Q: Which surface of the target does this nanobody cover?

The target, a tetratricopeptide repeat-domain-containing protein from Aspergillaceae: MNSTLQCSTQGGPAISIFELLCQNRSKLMSGPNHVSSIDSIIELGNWYADRGKLAEAEVLYQHALQGYRGALGQYAVSSLETLDSLGIIYSAANKPDEARRMLFSALEGKLKVFGAEHRSTLMTAHNIGKFYADQGENR

The starting nanobody: QVQLVESGGGLVQAGDSLRLSCAASGRTSDIRYMGWFRQAPGKERERVASITVPARITDYADSVKGRFTISRDNAKRTLYLQMNTLKPEDTAVYYCAAEDYRSRIYWGQGTQVTVSS

Here is the predicted structure of the unmutated complex.
């Protein structure tokens, strides 16, 4: 048996990265290529996000963010895009403080890497605008 | 589509210096981030140094700070790694990598650096 032996749901409200990876191991890259493994975790996070499973997507994106920063560095494009995705997820999950932190961290990094007029930077600025518009609509 | 070709590796003695080069060709205008990575036998590939393009913000692994310097000649589209005070622990295959604005990563084939004691 593999090291995980069983995939089981733990009691409690928190979602375990270990359980998500175990339950989805057929969809994940394995082996020595660290970045490819992280890319597949992002794809899994996207799959959950598309289905409204925001808590699962959050856990996967947080894990991927730590992996990209460790493997590639904080200014890697992959790291910055993951911050943007986390901001969107936090906004949709009604976690405004976390959403703000992630979106502005992404914007700061993208300004340094892409500049103010690049499409990727403008997309994050749009996400910030949408975040605040959604906050006003929910007042 | 980006191609990366490393050069400058070789066999040296501890304390020596080497300079690695990585020539980039193809759609290089989309590149925003580059780095040097290394993989010793039986170990995972690890980041050695990285640099943003064109802003030139650099970052280094702790094990090479003060000894290695990353730089890029934007006109030549060439990335460099100046490796000073080499140690046997620096022995590895060194890879150049580039990341475009869509997060696609391109790798070179690698160049061997061997540091004998």
């Amino acid at each position: 048996m593999n090291s995980t032996l069983q995939c089981s749901t733990q009691g409690g409200p928190a979602i375990s990265i270990f359980e998500l990876l175990c339950q989805n191991r057929s969809k994940l890259m394995s082996g020595p290529n660290h970045v490819s493994s992280i890319d597949s975790i992002i794809e899994l996070g996207n799959w959950y996000a598309d289905r409204g499973k925001l808590a699962e997507a959050e856990v996967l994106y947080q894990h991927a963010l730590q992996g990209y920063r460790g493997a590639l560095g904080q200014y890697a494009v992959s790291s910055l895009e993951t911050l943007d995705s986390l901001g969107i997820i936090y906004s949709a999950a009604n976690k405004p403080d976390e959403a703000r932190r992630m979106l502005f961290s992404a914007l700061e990094g993208k300004l340094k890497v892409f500049g103010a007029e690049h499409r990727s930077t403008l997309m994050t600025a749009h996400n910030i605008g949408k975040f605040y518009a959604d906050q006003g609509e929910n007042r | 589509q980006v191609q990366l070709v490393e050069s400058g590796g070789g066999l040296v003695q501890a304390g020596d210096s080497l300079r690695l080069s990585c020539a980039a060709s193809g759609r290089t205008s989309d590149i925003r981030y580059m780095g040097w990575f290394r993989q010793a036998p039986g170990k995972e590939r690890e980041r050695v140094a990285s640099i943003t393009v064109p802003a030139r913000i650099t970052d280094y692994a702790d094990s090479v700070k003060g000894r290695f310097t990353i730089s890029r000649d934007n006109a030549k589209r060439t990335l460099y790694l100046q490796m000073n005070t080499l140690k046997p622990e620096d022995t590895a295959v060194y890879y150049c990598a580039a990341e475009d604005y869509r997060s696609r990563i391109y790798w070179g084939q690698g160049t061997q650096v061997t540091v004998s004691s």

A: It covers a patch of helices and loops, mainly around target residues Leu72 to Ser78 and Lys112 to His118. Numbering is sequential along each chain. All structures and binding outcomes here are computer predictions, not measurements.

Q: What does Y33A+S50I do?

A: Binder Tyr33, in CDR1, lies against target Leu72, Tyr75 and Ala76 and hydrogen-bonds to the Leu72 backbone; Ser50, in CDR2, only grazes Leu72. The pair is predicted to weaken binding, and no reliable pose emerges. Losing the ring is a plausible cause, though the two effects are not separated.

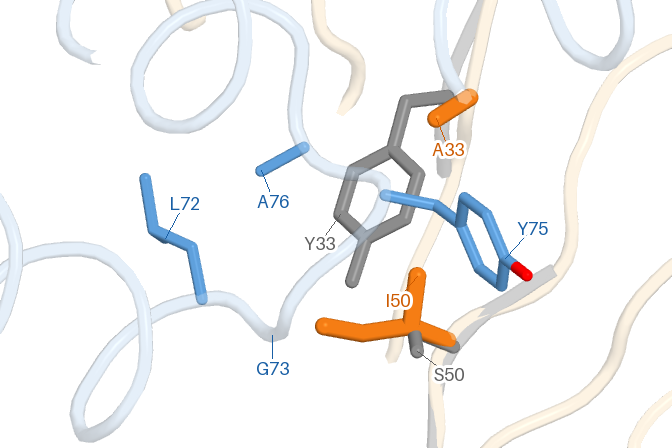
Y33A+S50I overlaid near target Leu72, Tyr75 and Ala76, with old side chains gray, new ones orange and target residues blue. In every panel, a dashed line is a polar contact in that particular model; a bond that most other predictions lack is treated as absent in the text.

Q: And R32M+E99W?

A: Arg32, in CDR1, rests on target Val113 and Phe114. Glu99, in CDR3, touches target Ala76 and Val77 and hydrogen-bonds to Ser78 and the backbone of Val77 and Ser78. This variant underperforms in silico and cannot be placed with confidence. Tryptophan probably cannot replace the carboxylate's hydrogen bonds.

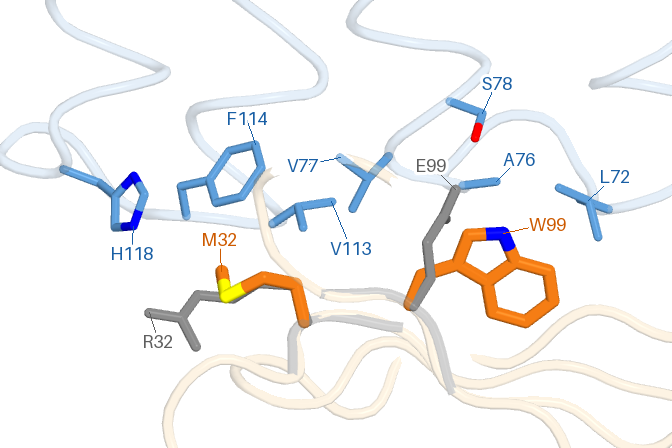
R32M+E99W overlaid near target Val77, Ser78, Val113 and Phe114.

Q: What about P54M+E99W?

A: Pro54, in CDR2, has no lasting target contact, while binder Glu99 holds those hydrogen bonds. The predicted effect is negative, with the pose uncertain. Suspicion falls on the shared E99W, although neither pair isolates it.

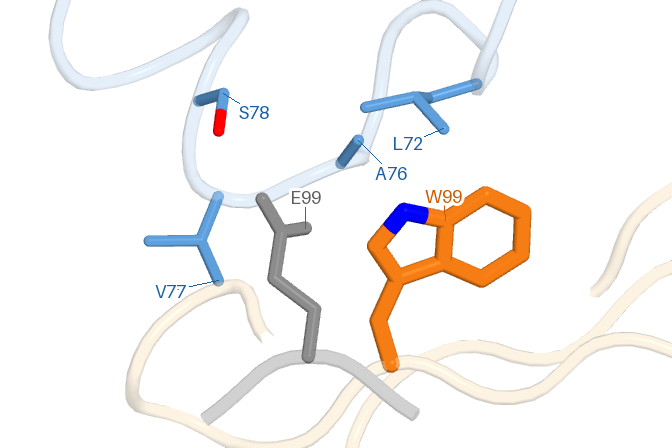
E99W beside target Ala76, Val77 and Ser78.

Q: How does Y33P fare?

A: It removes the binder ring lying on target Leu72, Tyr75 and Ala76, and gives a poorer predicted binder with no dependable pose. Proline lacks the aromatic surface and hydroxyl, and may also distort CDR1.

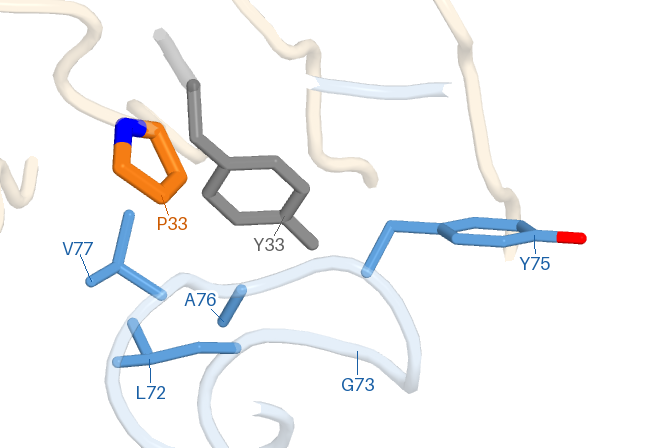
Y33P beside target Leu72, Tyr75 and Ala76.

Q: What happens with I57V?

A: Ile57, in CDR2, contacts target Tyr75 and Lys112. Predicted binding is essentially unchanged, so the starting design remains the incumbent. Valine reaches both partners, suggesting that isoleucine's extra carbon adds little.

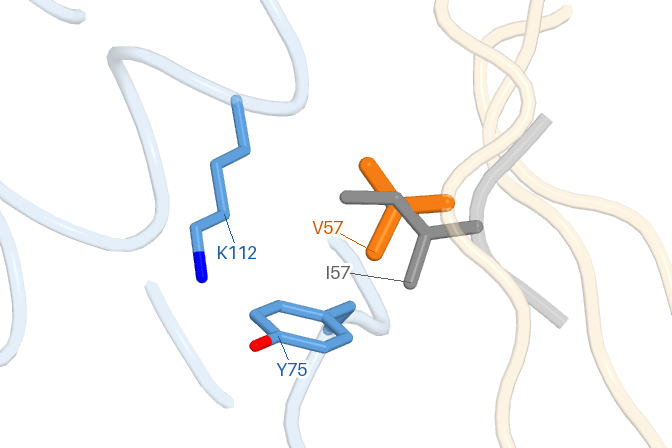
I57V beside target Tyr75 and Lys112.

Q: And T52L?

A: Thr52, in CDR2, sits against target Tyr75. Leucine is predicted to diminish binding, and the complex is left unresolved. The space may be too tight for a longer side chain, or the hydroxyl may support the loop.

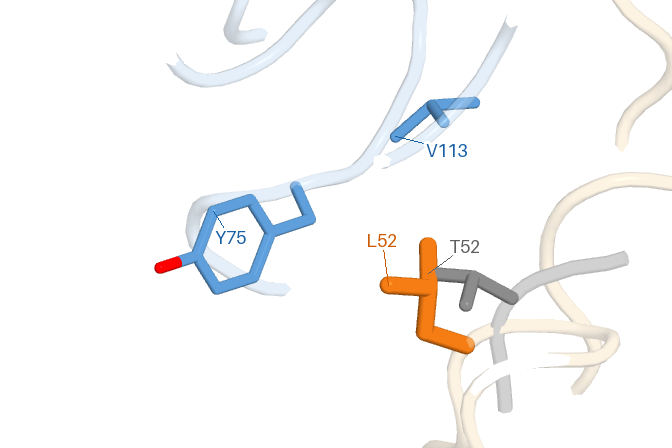
T52L beside target Tyr75 and Val113.

Q: What comes of E99G+S103T?

A: Binder Glu99 bonds to target Val77 and Ser78, while Ser103, also in CDR3, skims those two and Glu81. The variant underperforms in silico, without a trustworthy pose. Glycine removes the bonding side chain entirely, a likely cost, though threonine may contribute.

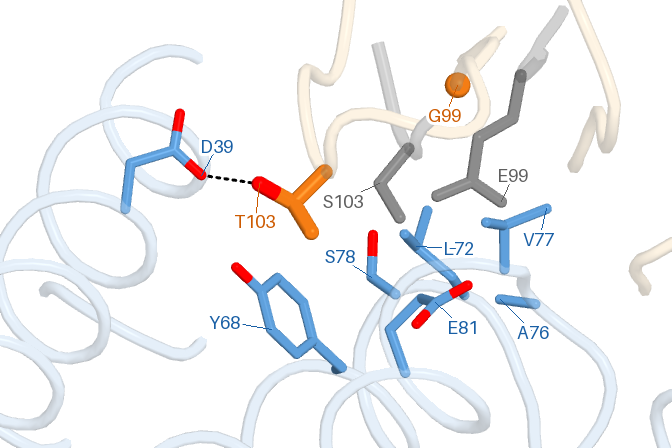
E99G+S103T near target Val77, Ser78 and Glu81.

Q: What does S103N do alone?

A: Binder Ser103 has just that faint contact with target Val77, Ser78 and Glu81. Asparagine is predicted to weaken binding, and no clear pose results. The contacts do not explain why.

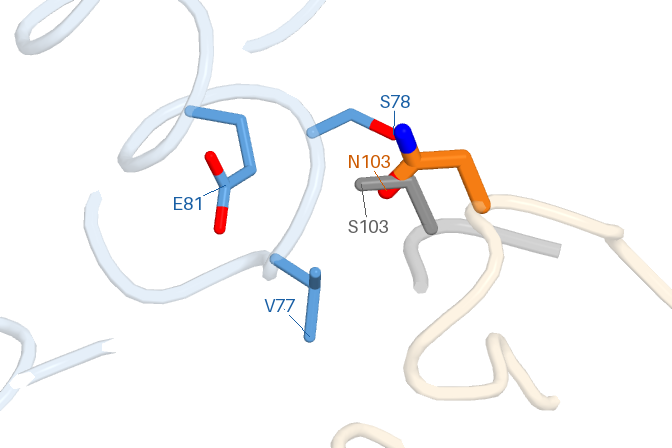
S103N beside target Val77, Ser78 and Glu81.

Q: How about Y33S?

A: This puts a small hydroxyl residue where the binder's tyrosine meets target Leu72, Tyr75 and Ala76. It is a poorer predicted binder, with uncertain placement. Together with the alanine and proline variants, this suggests that the position needs the ring's bulk and reach.

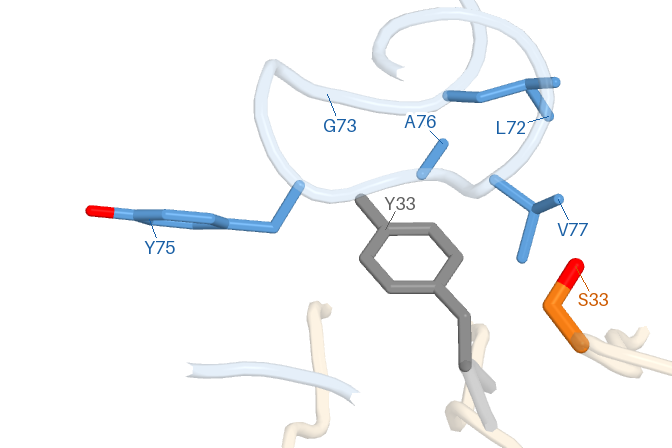
Y33S beside target Leu72, Tyr75 and Ala76.

Q: And I57V+S103G?

A: Binder Ile57 touches target Tyr75 and Lys112, and binder Ser103 brushes the area around target Ser78. The predicted effect is negative, and the pose unreliable. Since I57V alone is neutral, S103G is the likelier cause, perhaps because serine helps shape CDR3.

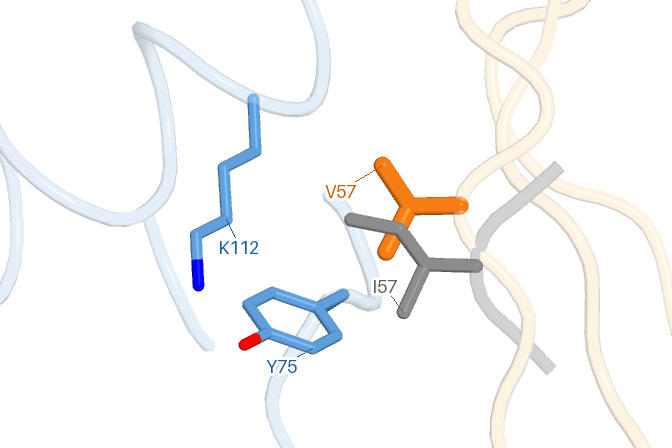
I57V with target Tyr75 and Lys112.

Q: What does D100Q do?

A: Asp100, in CDR3, makes only glancing contact with target Val77. The substitution is predicted to strengthen binding greatly, and this variant becomes the incumbent. Glutamine itself still hardly meets Val77, but contacts appear elsewhere: binder Arg32 hydrogen-bonds to the target's Phe114 backbone, framework Arg45 meets target Pro32, and binder Tyr101 reaches target Ser120. Removing the charge may let CDR3, and with it the whole nanobody, settle more closely.

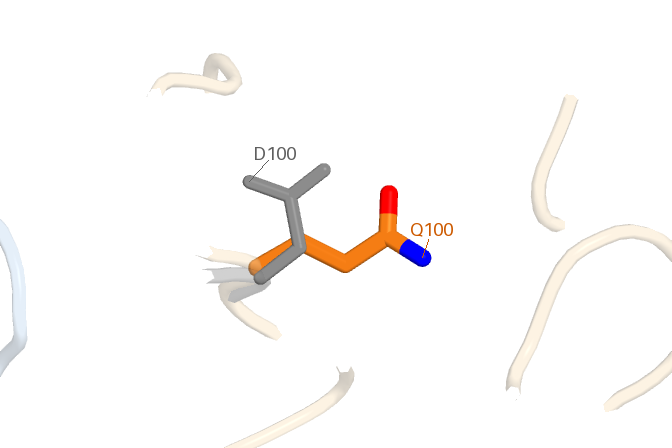
D100Q, with no target residue near enough to draw.

Q: What about E99K+Y101D on that background?

A: Binder Glu99 bonds to target Val77 and Ser78, and Tyr101, in CDR3, lies against target Phe114, His118 and Ser120. The result is a far poorer predicted binder with no credible pose. Lysine cannot accept glutamate's hydrogen bonds and aspartate offers no ring, so either could be responsible.

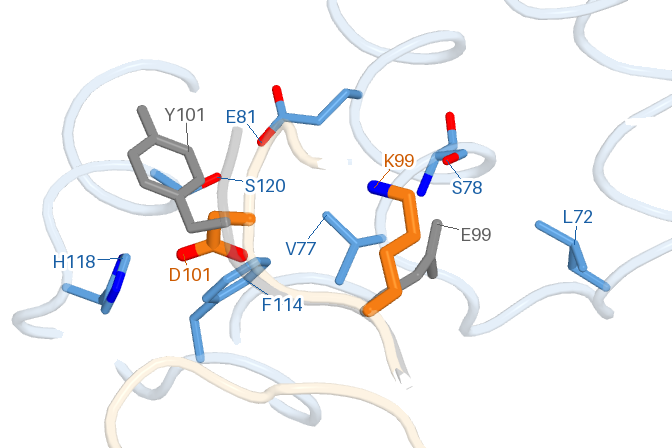
E99K+Y101D overlaid near target Val77, Ser78, Phe114 and His118.

Q: And S29D+P54R?

A: Neither Ser29 in CDR1 nor Pro54 in CDR2 touches the target consistently. The variant outperforms the incumbent in silico, so both substitutions carry forward alongside D100Q. Binder Asp29 still has no stable contact, but Arg54 hydrogen-bonds to the target's Leu111 backbone and rests on its Gly115. Arginine's reach plausibly extends the interface, though its effect is not isolated.

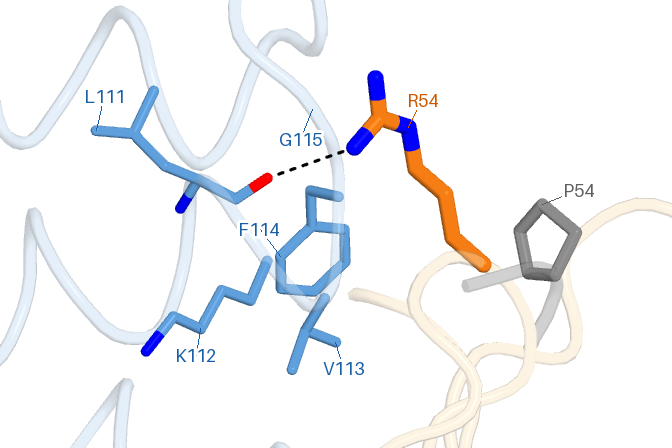
P54R beside target Leu111 through Gly115.

Q: How does A55D+E99L fare?

A: Ala55, in CDR2, contacts target Lys112, and binder Glu99 still bonds to target Val77 and Ser78. This pair is predicted to diminish binding sharply, leaving the pose undetermined. Leucine's side chain cannot form hydrogen bonds, which fits the losses whenever Glu99 is replaced.

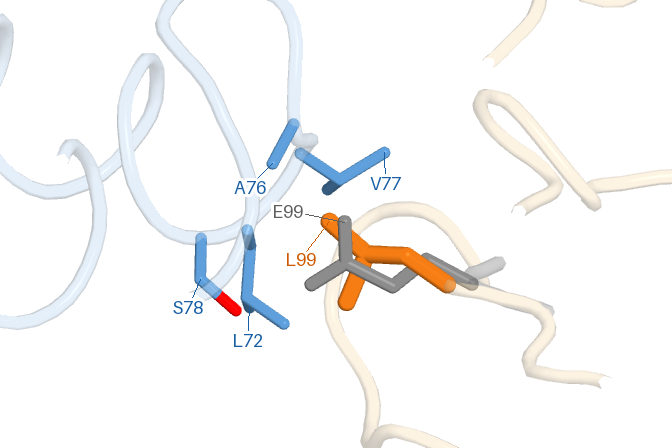
E99L overlaid near target Ala76, Val77 and Ser78.

Q: What happens with D30P+R54H?

A: Asp30, in CDR1, grazes target His118, while binder Arg54 engages target Leu111 and Gly115. The predicted effect is strongly negative, with no convincing pose. Histidine may be too short to reach the target backbone, or proline may bend CDR1 unfavorably.

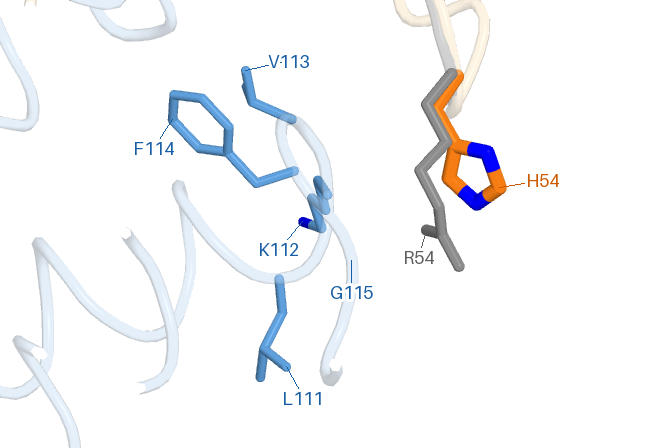
R54H overlaid near target Leu111 through Gly115.

Q: And R102F?

A: Arg102, in CDR3, sits close to target Arg119, another positive charge. The variant underperforms in silico by a wide margin. Phenylalanine scarcely contacts Arg119, and removing a repulsion would ordinarily help, so the contacts leave this unexplained.

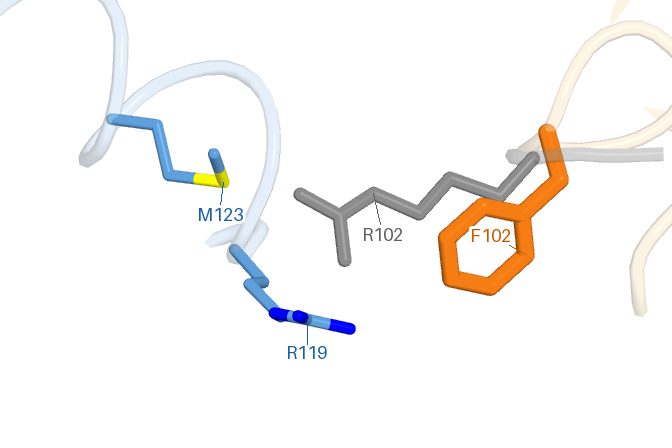
R102F beside target Arg119 and Met123.

Q: What does I57V+Y101H do?

A: Binder Ile57 meets target Tyr75 and Lys112, and binder Tyr101 covers target Phe114, His118 and Ser120. The pair is predicted to weaken binding greatly. Valine keeps both partners, whereas histidine loses tyrosine's and merely brushes target Val77. New contacts from binder Arg47 to target Gly73 and binder Arg102 to target Ser78 do not compensate. With I57V neutral earlier, the smaller, more polar ring is the probable cause.

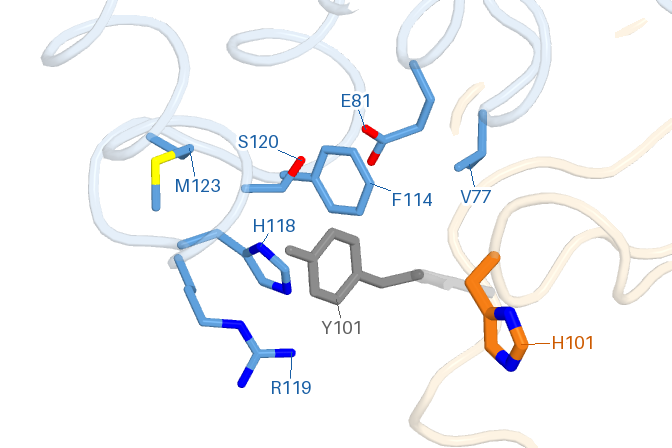
Y101H near target Val77, Phe114, His118 and Ser120.

Q: What about R32A+A55D?

A: Binder Arg32 now rests on target Phe114, and binder Ala55 on target Lys112. The pair is predicted to boost binding and becomes the incumbent. Both new residues keep those partners, and binder Arg54 gains contact with target Val113 and Phe114. Alanine may make room for Arg54, and aspartate may complement the lysine's charge, but neither can be credited alone.

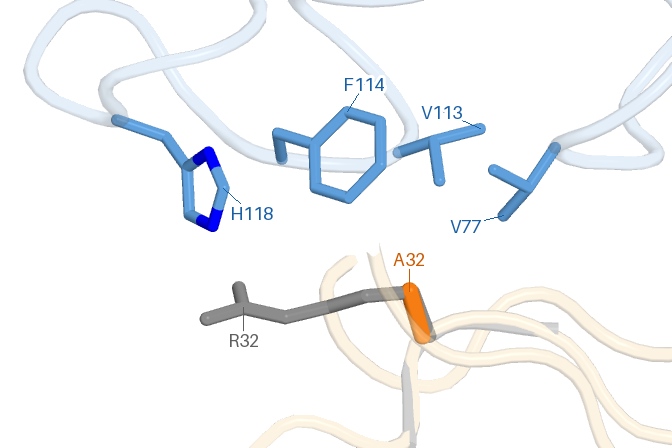
R32A beside target Val113, Phe114 and His118.

Q: Which design is best overall?

A: S29D+R32A+P54R+A55D+D100Q, a far better predicted binder than the start, with a confidently modelled interface. Its sequence: QVQLVESGGGLVQAGDSLRLSCAASGRTDDIAYMGWFRQAPGKERERVASITVRDRITDYADSVKGRFTISRDNAKRTLYLQMNTLKPEDTAVYYCAAEQYRSRIYWGQGTQVTVSS

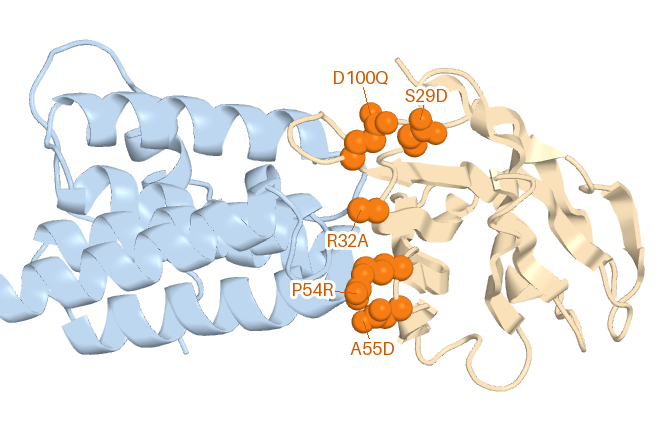
The whole final complex, target pale blue and binder pale orange, with side chains that differ from the start as orange spheres.

Q: What does this target want from a binder?

A: The predictions favor tyrosines at binder positions 33 and 101, the first against target Leu72, Tyr75 and Ala76, the second against Phe114, His118 and Ser120. They also favor binder Glu99 bonding to target Val77 and Ser78, although it is only ever replaced in pairs. Around this core, the binder does best with neutral glutamine at 100, threonine at 52 and a branched hydrophobic residue at 57, while framework Phe37, Arg45 and Trp107 cover target Pro32. Arginine at 54, alanine at 32 and aspartate at 55 appear to suit the target stretch from Lys112 to Gly115, on evidence from paired substitutions.

The predictions disfavor shrinking either tyrosine, giving up the carboxylate at 99 or putting leucine at 52. They also disfavor the replacements tried for binder Arg102 and Ser103, which seem to matter more than their contacts suggest.